# Mutating an antibody against a secreted Streptomyces protein

The target, a secreted protein or lipoprotein from Streptomyces: MDPTERAKTDAIGVYNAYWQQMQLAYAKASTDGTDIRKYAVSPVLNGVEDEMKNLRSAHRIVVGQVGVGNPTVTSIALNQKVPSASISSCLDIGHWDMVDQATKKKVALPPERRTKYVTLATVERWPDGWKVIKDDPQDRPC

The starting antibody Fv: VH: QVQLVQSGAEVKKPGSSVKVSCKASGGKFRNTVTSWVRQAPGQGLEWMGGIIPSRDTANYAQKFQGRVTITADESTSTAYMELSSLRSEDTAVYYCARFDLNDPLQHFWGQGTLVTVSS VL: DIQMTQSPSSLSASVGDRVTITCRASQSISEYLNWYQQKPGKAPKLLIYAADFLLSGVPSRFSGSGSGTDFTLTISSLQPEDFATYYCQQFYSPRRTFGQGTKVEIK

Predicted starting complex, target first:
Amino acid sequence: MDPTERAKTDAIGVYNAYWQQMQLAYAKASTDGTDIRKYAVSPVLNGVEDEMKNLRSAHRIVVGQVGVGNPTVTSIALNQKVPSASISSCLDIGHWDMVDQATKKKVALPPERRTKYVTLATVERWPDGWKVIKDDPQDRPC
Amino acid sequence: QVQLVQSGAEVKKPGSSVKVSCKASGGKFRNTVTSWVRQAPGQGLEWMGGIIPSRDTANYAQKFQGRVTITADESTSTAYMELSSLRSEDTAVYYCARFDLNDPLQHFWGQGTLVTVSS
Amino acid sequence: DIQMTQSPSSLSASVGDRVTITCRASQSISEYLNWYQQKPGKAPKLLIYAADFLLSGVPSRFSGSGSGTDFTLTISSLQPEDFATYYCQQFYSPRRTFGQGTKVEIK
Repeated sequence: MDPTERAKTDAIGVYNAYWQQMQLAYAKASTDGTDIRKYAVSPVLNGVEDEMKNLRSAHRIVVGQVGVGNPTVTSIALNQKVPSASISSCLDIGHWDMVDQATKKKVALPPERRTKYVTLATVERWPDGWKVIKDDPQDRPC
Repeated sequence: QVQLVQSGAEVKKPGSSVKVSCKASGGKFRNTVTSWVRQAPGQGLEWMGGIIPSRDTANYAQKFQGRVTITADESTSTAYMELSSLRSEDTAVYYCARFDLNDPLQHFWGQGTLVTVSS
Repeated sequence: DIQMTQSPSSLSASVGDRVTITCRASQSISEYLNWYQQKPGKAPKLLIYAADFLLSGVPSRFSGSGSGTDFTLTISSLQPEDFATYYCQQFYSPRRTFGQGTKVEIK
């Protein structure tokens, strides 16, 4: 396989793994016992930790599944000190529900909420693998 | 912690316009609703309108349709409310508030901006 | 626009009393109703989201209930710091509306 195509495949693999760990973290309002740190670093990791703290203080979790649609490397730069790539995907959170942690009652989110939208991620290649560093929802339908 | 900082108090003549700004010192600006709410002295809260900056979509209360314009500048994380054809009954404290569409735990209010309309 | 009617407009109560405030919508708004507390000179504070979810840091003596057109805010045992004006707000429509408010005064 061409080295550039290998890099794109690896970056997408990490991006998918990042979302798997996000689902695990949100389901317990904590990154403890997840592998999120294998696949994400600051600044995105700081944002995740802040969200976990907010969920815990409100006694809420988010359960279900996130659809990560057609993740595509839109740019890649391998000839720099820290190689990087941009990934576009269609994120579907329509089956990813915030619930009260004790009762499991679903929190009613605003009717104008968009549940399927484009997101842009930035990943970097670190010595121990690719890492998601930024995840930027676009609030654009897909 | 996100803070919403509004522009300072204003004194205006009847018939003129006022534009109040609301700048966020952090947090996401996209996928939020920024609302403008006013409160005349001794009166209740009045929702004036709101904007979802990522959709460039503004909604206005029927009472203010035609006099209010709400805009947003994503590059500066700032929302604006402009109220035209001012009257003395427009004297009020004007608040901005931000609510995340995907996380109701993310809700913030500005400090308020007093607008006084007097001749 | 959806009209929100609060009752009563004001009330006086003693510390320890159970206080009930109602809010009626002009059409069904499902559970899309918030309750706010406002103290003089301060911005409103969100107490209860979507009829019955207490925000972090809100005392458990506050509770909300209702669906459709009729909603209730209850303070099970009124405390001195609960002296404030309370507002309901529907968010079913992009054009939000507030109730006229309920002023709670300590006897």

The site centered on the target's K105–R114 loop, flanked by D136–D139 and a patch around R60. Numbering is sequential along each chain, not by an antibody scheme. Every structure and binding outcome here was computed, not measured.

## Step 1: Light-chain L54V

Light-chain L54, in CDR-L2, only grazed target R60. Shortening it was predicted to be harmless, and the working design stayed as it was. Valine remained just as peripheral.

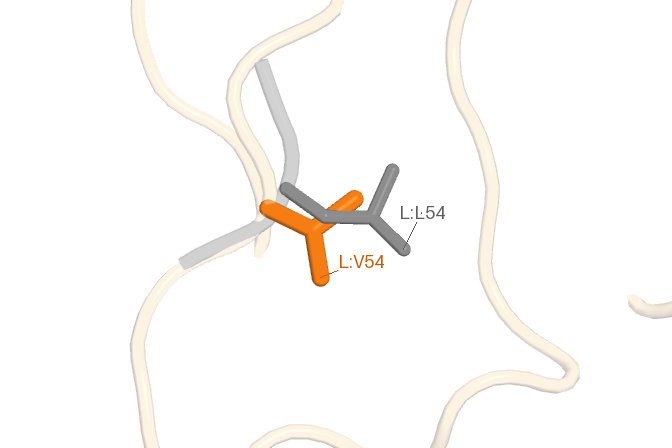
Light-chain L54V, with no target residue near enough to draw; close-ups show old side chains gray, new ones orange and target residues blue. Each close-up shows one of several predicted models, with close polar atoms joined by dashes; the text goes by what most predictions agree on, which may be fewer bonds.

## Step 2: Heavy-chain L101M + light-chain Y32F

Heavy-chain L101, in CDR-H3, rested against target P110 and E112, while light-chain Y32 touched P111. The pair came out level in the prediction and was not kept. Methionine reached E112 and R113, and phenylalanine met A108 and P111, suggesting that similar nonpolar surfaces sufficed.

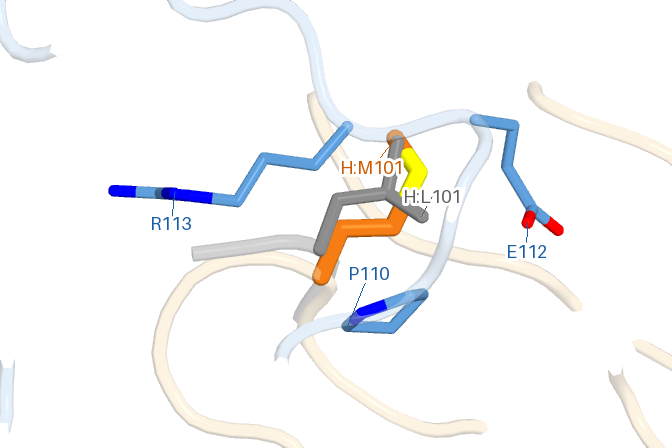
Heavy-chain L101M beside target P110, E112 and R113.

## Step 3: Heavy-chain N102Y + light-chain F53L

Heavy-chain N102 hydrogen-bonded to target R113, and light-chain F53 lay against R60, K105 and V107. Together the mutations gave a predicted gain and became the working design. Tyrosine nestled against I93, R113 and Y117 and hydrogen-bonded to the R114 backbone, while leucine retained only V107. The ring's wider reach was a plausible cause, though this step could not separate the mutations.

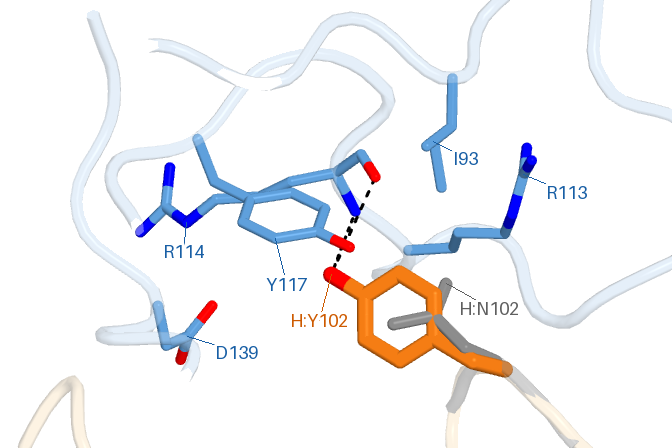
Heavy-chain N102Y among target I93, R113, R114, Y117 and D139.

## Step 4: Heavy-chain L101D

Heavy-chain L101 still covered target P110 and E112. Aspartate brought a large predicted loss and was discarded. No reliable binding arrangement emerged, probably because a short acid had replaced nonpolar packing beside the negative E112.

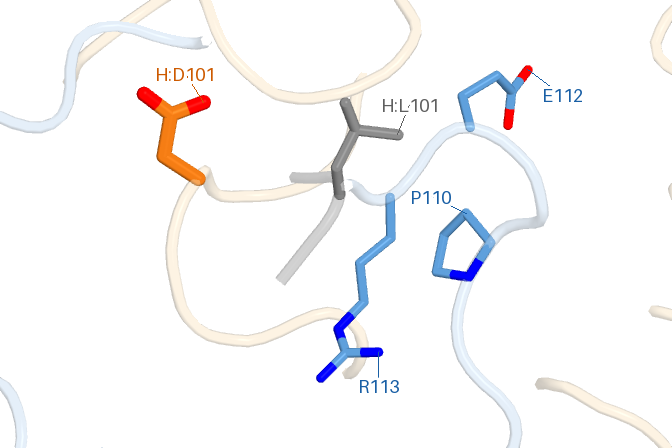
Heavy-chain L101D overlaid on the earlier pose, near target P110, E112 and R113.

## Step 5: Heavy-chain I52V

Heavy-chain I52, in CDR-H2, leaned on target E112. Valine was expected to enhance affinity and joined the working design. It still touched E112, and nearby heavy-chain R55 lost some packing, so the contacts did not explain the improvement.

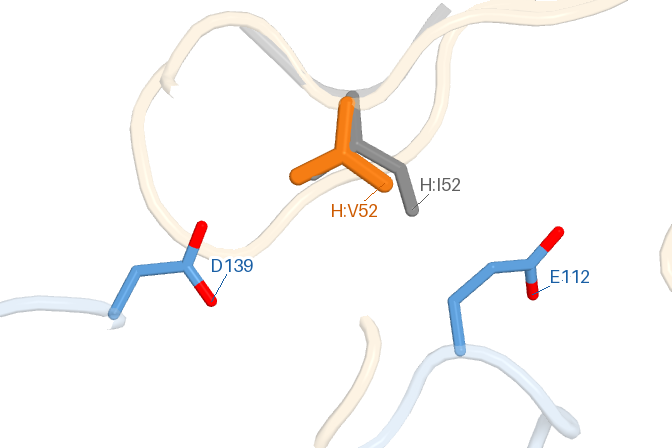
Heavy-chain I52V with target E112 and D139.

## Step 6: Heavy-chain R30T + L101K + light-chain Y32W

Heavy-chain R30 now formed a salt bridge with target D136, hydrogen-bonded to the P137 backbone and lay along Q138 and D139. Heavy-chain L101 touched P110 and E112, and light-chain Y32 touched A108. The trio came out far behind in the prediction and was dropped. The model could not place it convincingly. Losing the salt bridge, adding charge at 101 or enlarging the ring could each have contributed.

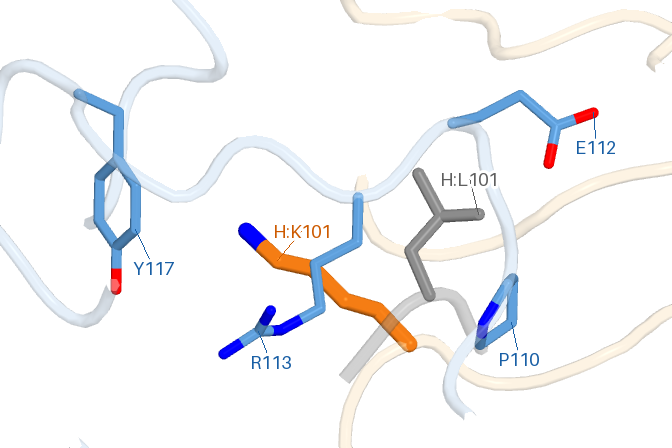
Heavy-chain L101K overlaid on the earlier pose, near target P110, E112, R113 and Y117.

## Step 7: Heavy-chain Y102N + light-chain L53I

Heavy-chain Y102 engaged target I93, R113, R114 and Y117, and light-chain L53 touched V107. This pair was predicted to destabilize the complex and was set aside. Asparagine offered only a hydrogen bond to R113, and isoleucine merely brushed R60. Lost packing at either position might have been responsible.

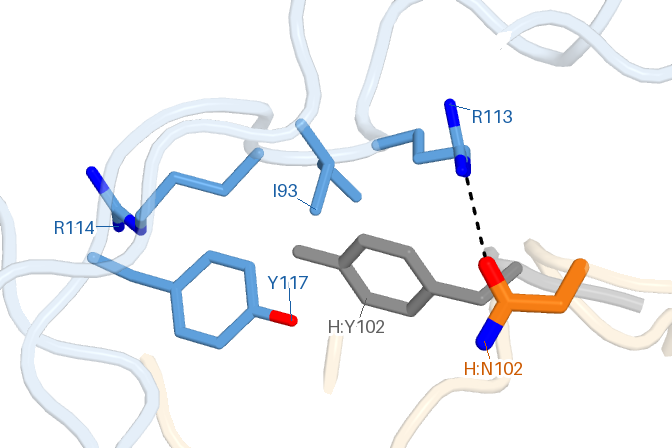
Heavy-chain Y102N with target I93, R113, R114 and Y117.

## Step 8: Heavy-chain L101E

The leucine against target P110 and E112 was replaced again. Glutamate was predicted to be very harmful, so leucine stayed. The antibody shifted, placing the new acid near target E51, another negative charge, and heavy-chain R30 lost its hold on D136–Q138. Both acids had now fared badly, suggesting a problem of charge more than length.

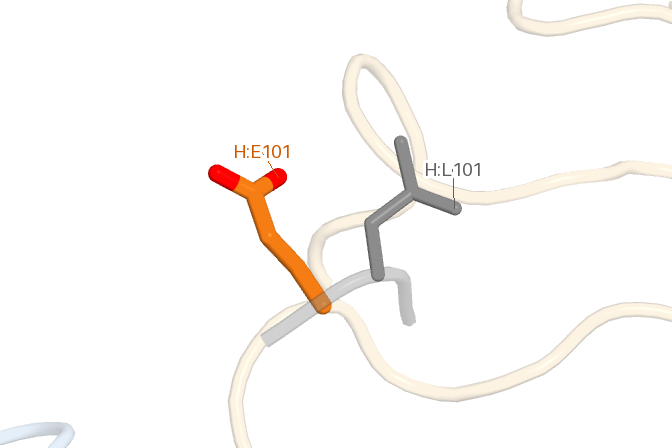
Heavy-chain L101E, with the old binder overlaid on the new pose and no target residue near enough to draw.

## Step 9: Heavy-chain R30L + Y102P + light-chain F91H

Heavy-chain R30 held target D136–D139, heavy-chain Y102 sat against I93, R113 and Y117, and light-chain F91 covered P110. A large predicted loss ruled this combination out. No dependable pose was found. A charge and two well-packed rings had been replaced at once, so blame could not be apportioned.

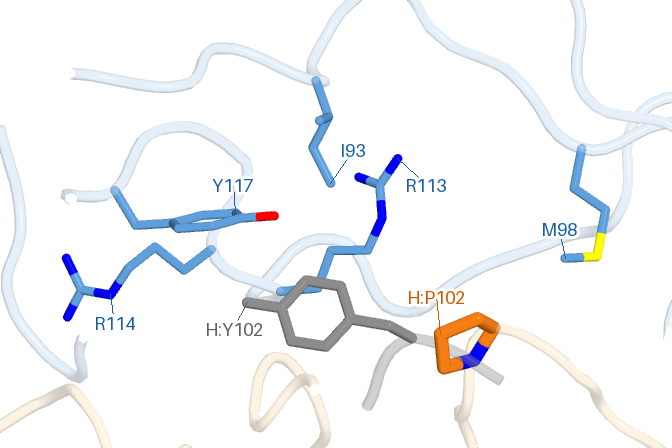
Heavy-chain Y102P with target I93, M98, R113, R114 and Y117.

## Step 10: Heavy-chain Y102H

Heavy-chain Y102 spanned target I93, R113 and Y117 and bonded to the R114 backbone. Histidine was expected to reduce affinity and was not adopted. It touched and hydrogen-bonded to R113 alone. The smaller ring apparently could not bridge the patch, which supported a role for tyrosine in step 3.

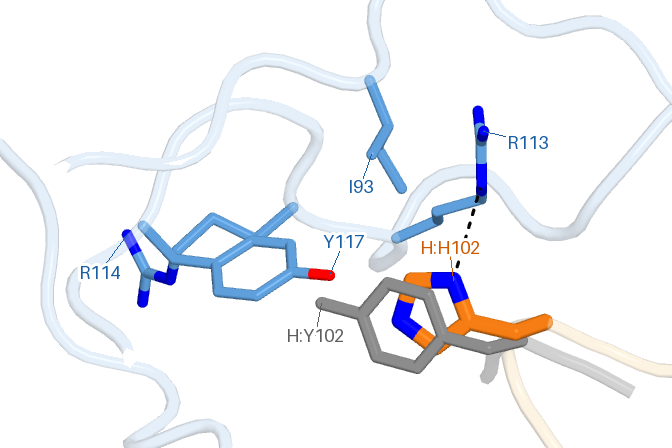
Heavy-chain Y102H with target I93, R113, R114 and Y117.

## Step 11: Light-chain Y92W

Light-chain Y92, in CDR-L3, skimmed target P111. The prediction hardly moved, and tyrosine remained. Tryptophan also only skimmed P111, so its extra surface seemed to go unused.

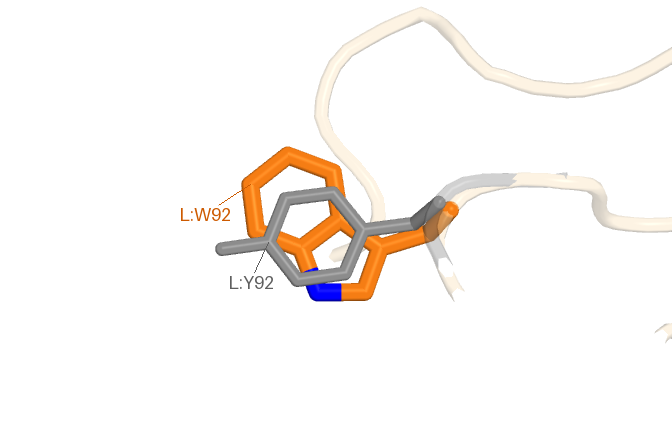
Light-chain Y92W, with no target residue near enough to draw.

## Step 12: Light-chain P94H

Light-chain P94, also in CDR-L3, rested on target P111. Histidine was predicted to be harmless but was not carried forward. It touched both P111 and E112, showing that an added contact need not bring a predicted gain.

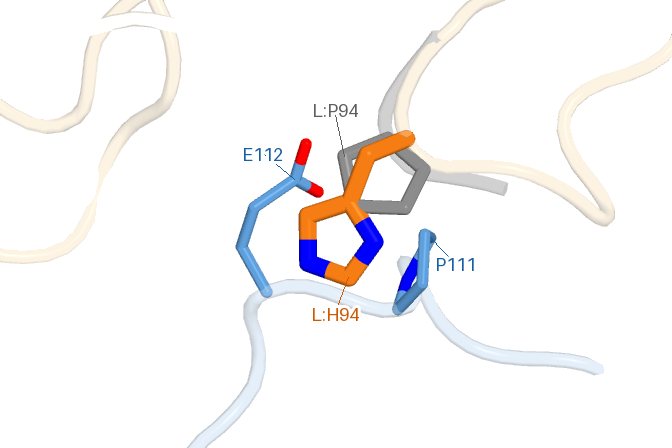
Light-chain P94H beside target P111 and E112.

## Step 13: Heavy-chain H107D + light-chain D52S + L53F

Heavy-chain H107 had no persistent target contact, light-chain D52 formed a salt bridge with target K105, and light-chain L53 touched V107. The three came out even in the prediction, leaving the working design unchanged. The new aspartate made no lasting contact, serine hydrogen-bonded to K105, and phenylalanine spread over D100, K105 and V107. Extra packing may have offset the lost salt bridge.

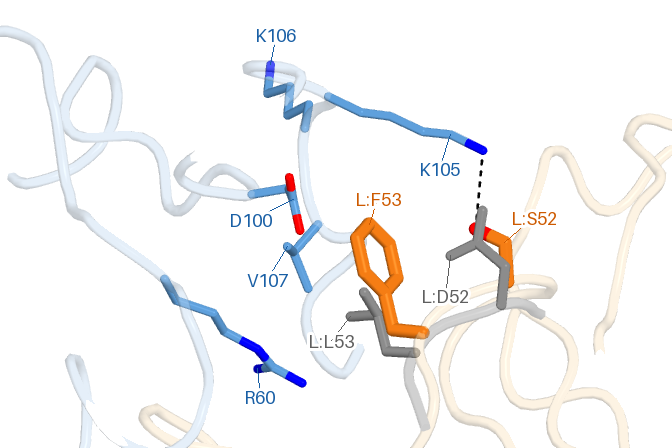
Light-chain L53F + D52S with target R60, D100, K105, K106 and V107.

## Step 14: Light-chain L53I

Light-chain L53 contacted only target V107. Isoleucine made little predicted difference and was not kept. It met R60 and V107, apparently an equivalent nonpolar fit. That pointed to heavy-chain Y102N as the likely cause of the predicted loss in step 7.

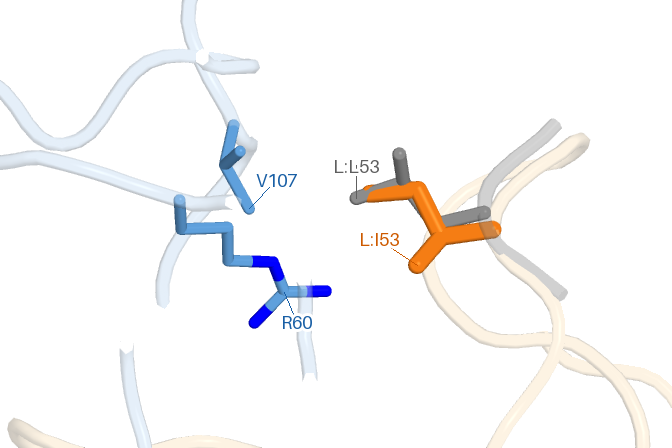
Light-chain L53I beside target R60 and V107.

## Step 15: Heavy-chain R55N

Heavy-chain R55, in CDR-H2, paired with the charge of target D139 and hydrogen-bonded to the E112 backbone, despite sitting near the positive R114. Asparagine was predicted to destabilize the complex severely, so arginine remained. The shorter, neutral side chain scarcely reached R114 or D139. Arginine's bonds apparently outweighed any repulsion from R114.

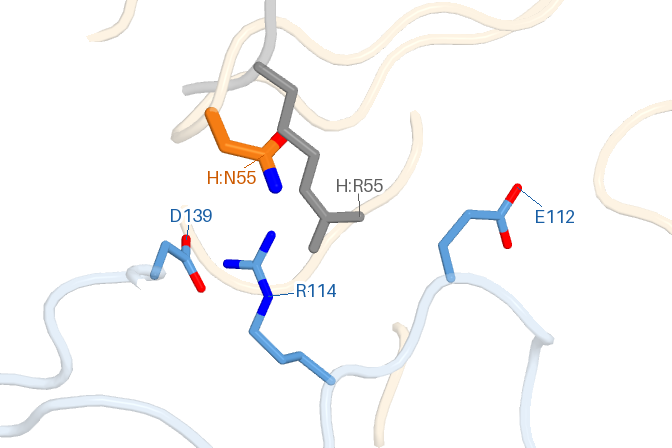
Heavy-chain R55N with target E112, R114 and D139.

## Step 16: Heavy-chain R30I + light-chain P94R

Heavy-chain R30 gripped target D136–D139, and light-chain P94 touched P111. The pair came out behind in the prediction and was discarded. Isoleucine only brushed P137, while the new arginine met P111 and E112 and hydrogen-bonded to the P111 backbone. Losing R30's network seemed the likelier cause, although neither mutation was tested alone.

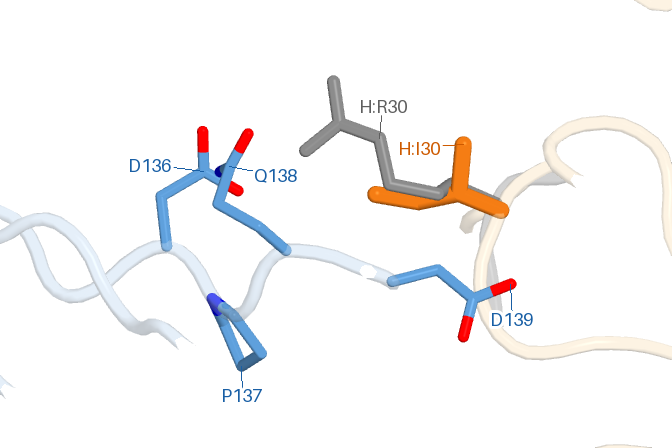
Heavy-chain R30I with target D136, P137, Q138 and D139.

## Step 17: Heavy-chain V33L + L105A + light-chain L53F

Heavy-chain V33 touched target E112, heavy-chain L105 touched A58, and light-chain L53 touched V107. The combination was predicted to be helpful and became the working design. Heavy-chain L33 and A105 only grazed E112 and R60, respectively, while the restored phenylalanine covered R60, D100 and V107. Its broader packing may have helped, but it had also appeared in the neutral step 13, and no single mutation could be credited.

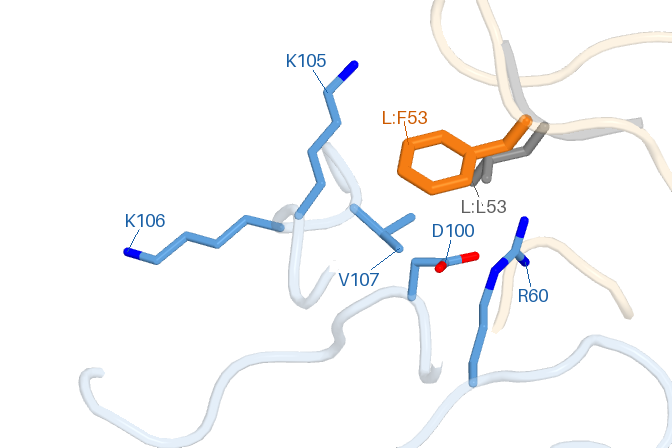
Light-chain L53F with target R60, D100, K105, K106 and V107.

## What the predictions favor

The best design came from step 17: VH: QVQLVQSGAEVKKPGSSVKVSCKASGGKFRNTLTSWVRQAPGQGLEWMGGIVPSRDTANYAQKFQGRVTITADESTSTAYMELSSLRSEDTAVYYCARFDLYDPAQHFWGQGTLVTVSS VL: DIQMTQSPSSLSASVGDRVTITCRASQSISEYLNWYQQKPGKAPKLLIYAADFLLSGVPSRFSGSGSGTDFTLTISSLQPEDFATYYCQQFYSPRRTFGQGTKVEIK

It carried heavy-chain V33L + I52V + N102Y + L105A, with the light chain back at its starting sequence. Its interface was modelled with confidence, and it came out far ahead of the start in the prediction.

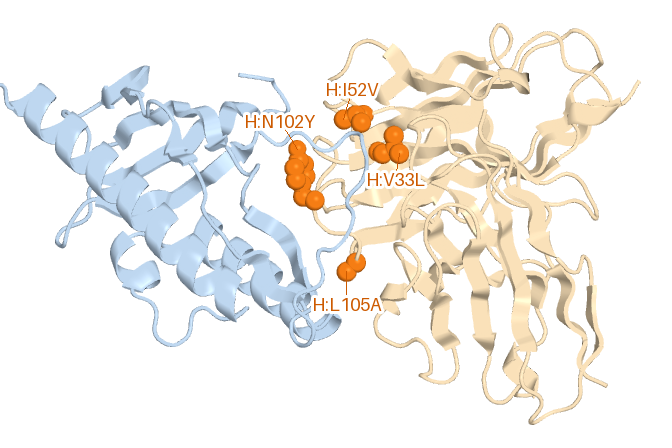
The final complex, with the target pale blue, the antibody pale orange and side chains that differ from the start as orange spheres.

On the heavy chain, the predictions favor a nonpolar residue at 101 against target P110 and E112, and tyrosine at 102 spanning I93, R113 and Y117. They favor arginine at 55 for D139, probably arginine at 30 for D136, and valine over isoleucine at 52.

On the light chain, position 53 accepts several hydrophobic side chains against target V107. Y49 and F91 cover the target loop, while E31 and D52 pair with K105 and R96 with E112, though none of these five was tested alone. The mutations at light-chain 54, 92 and 94, tried singly, offered little.

The predictions argue against acids at heavy-chain 101, smaller residues at 102, and giving up the arginines that face the target's aspartates.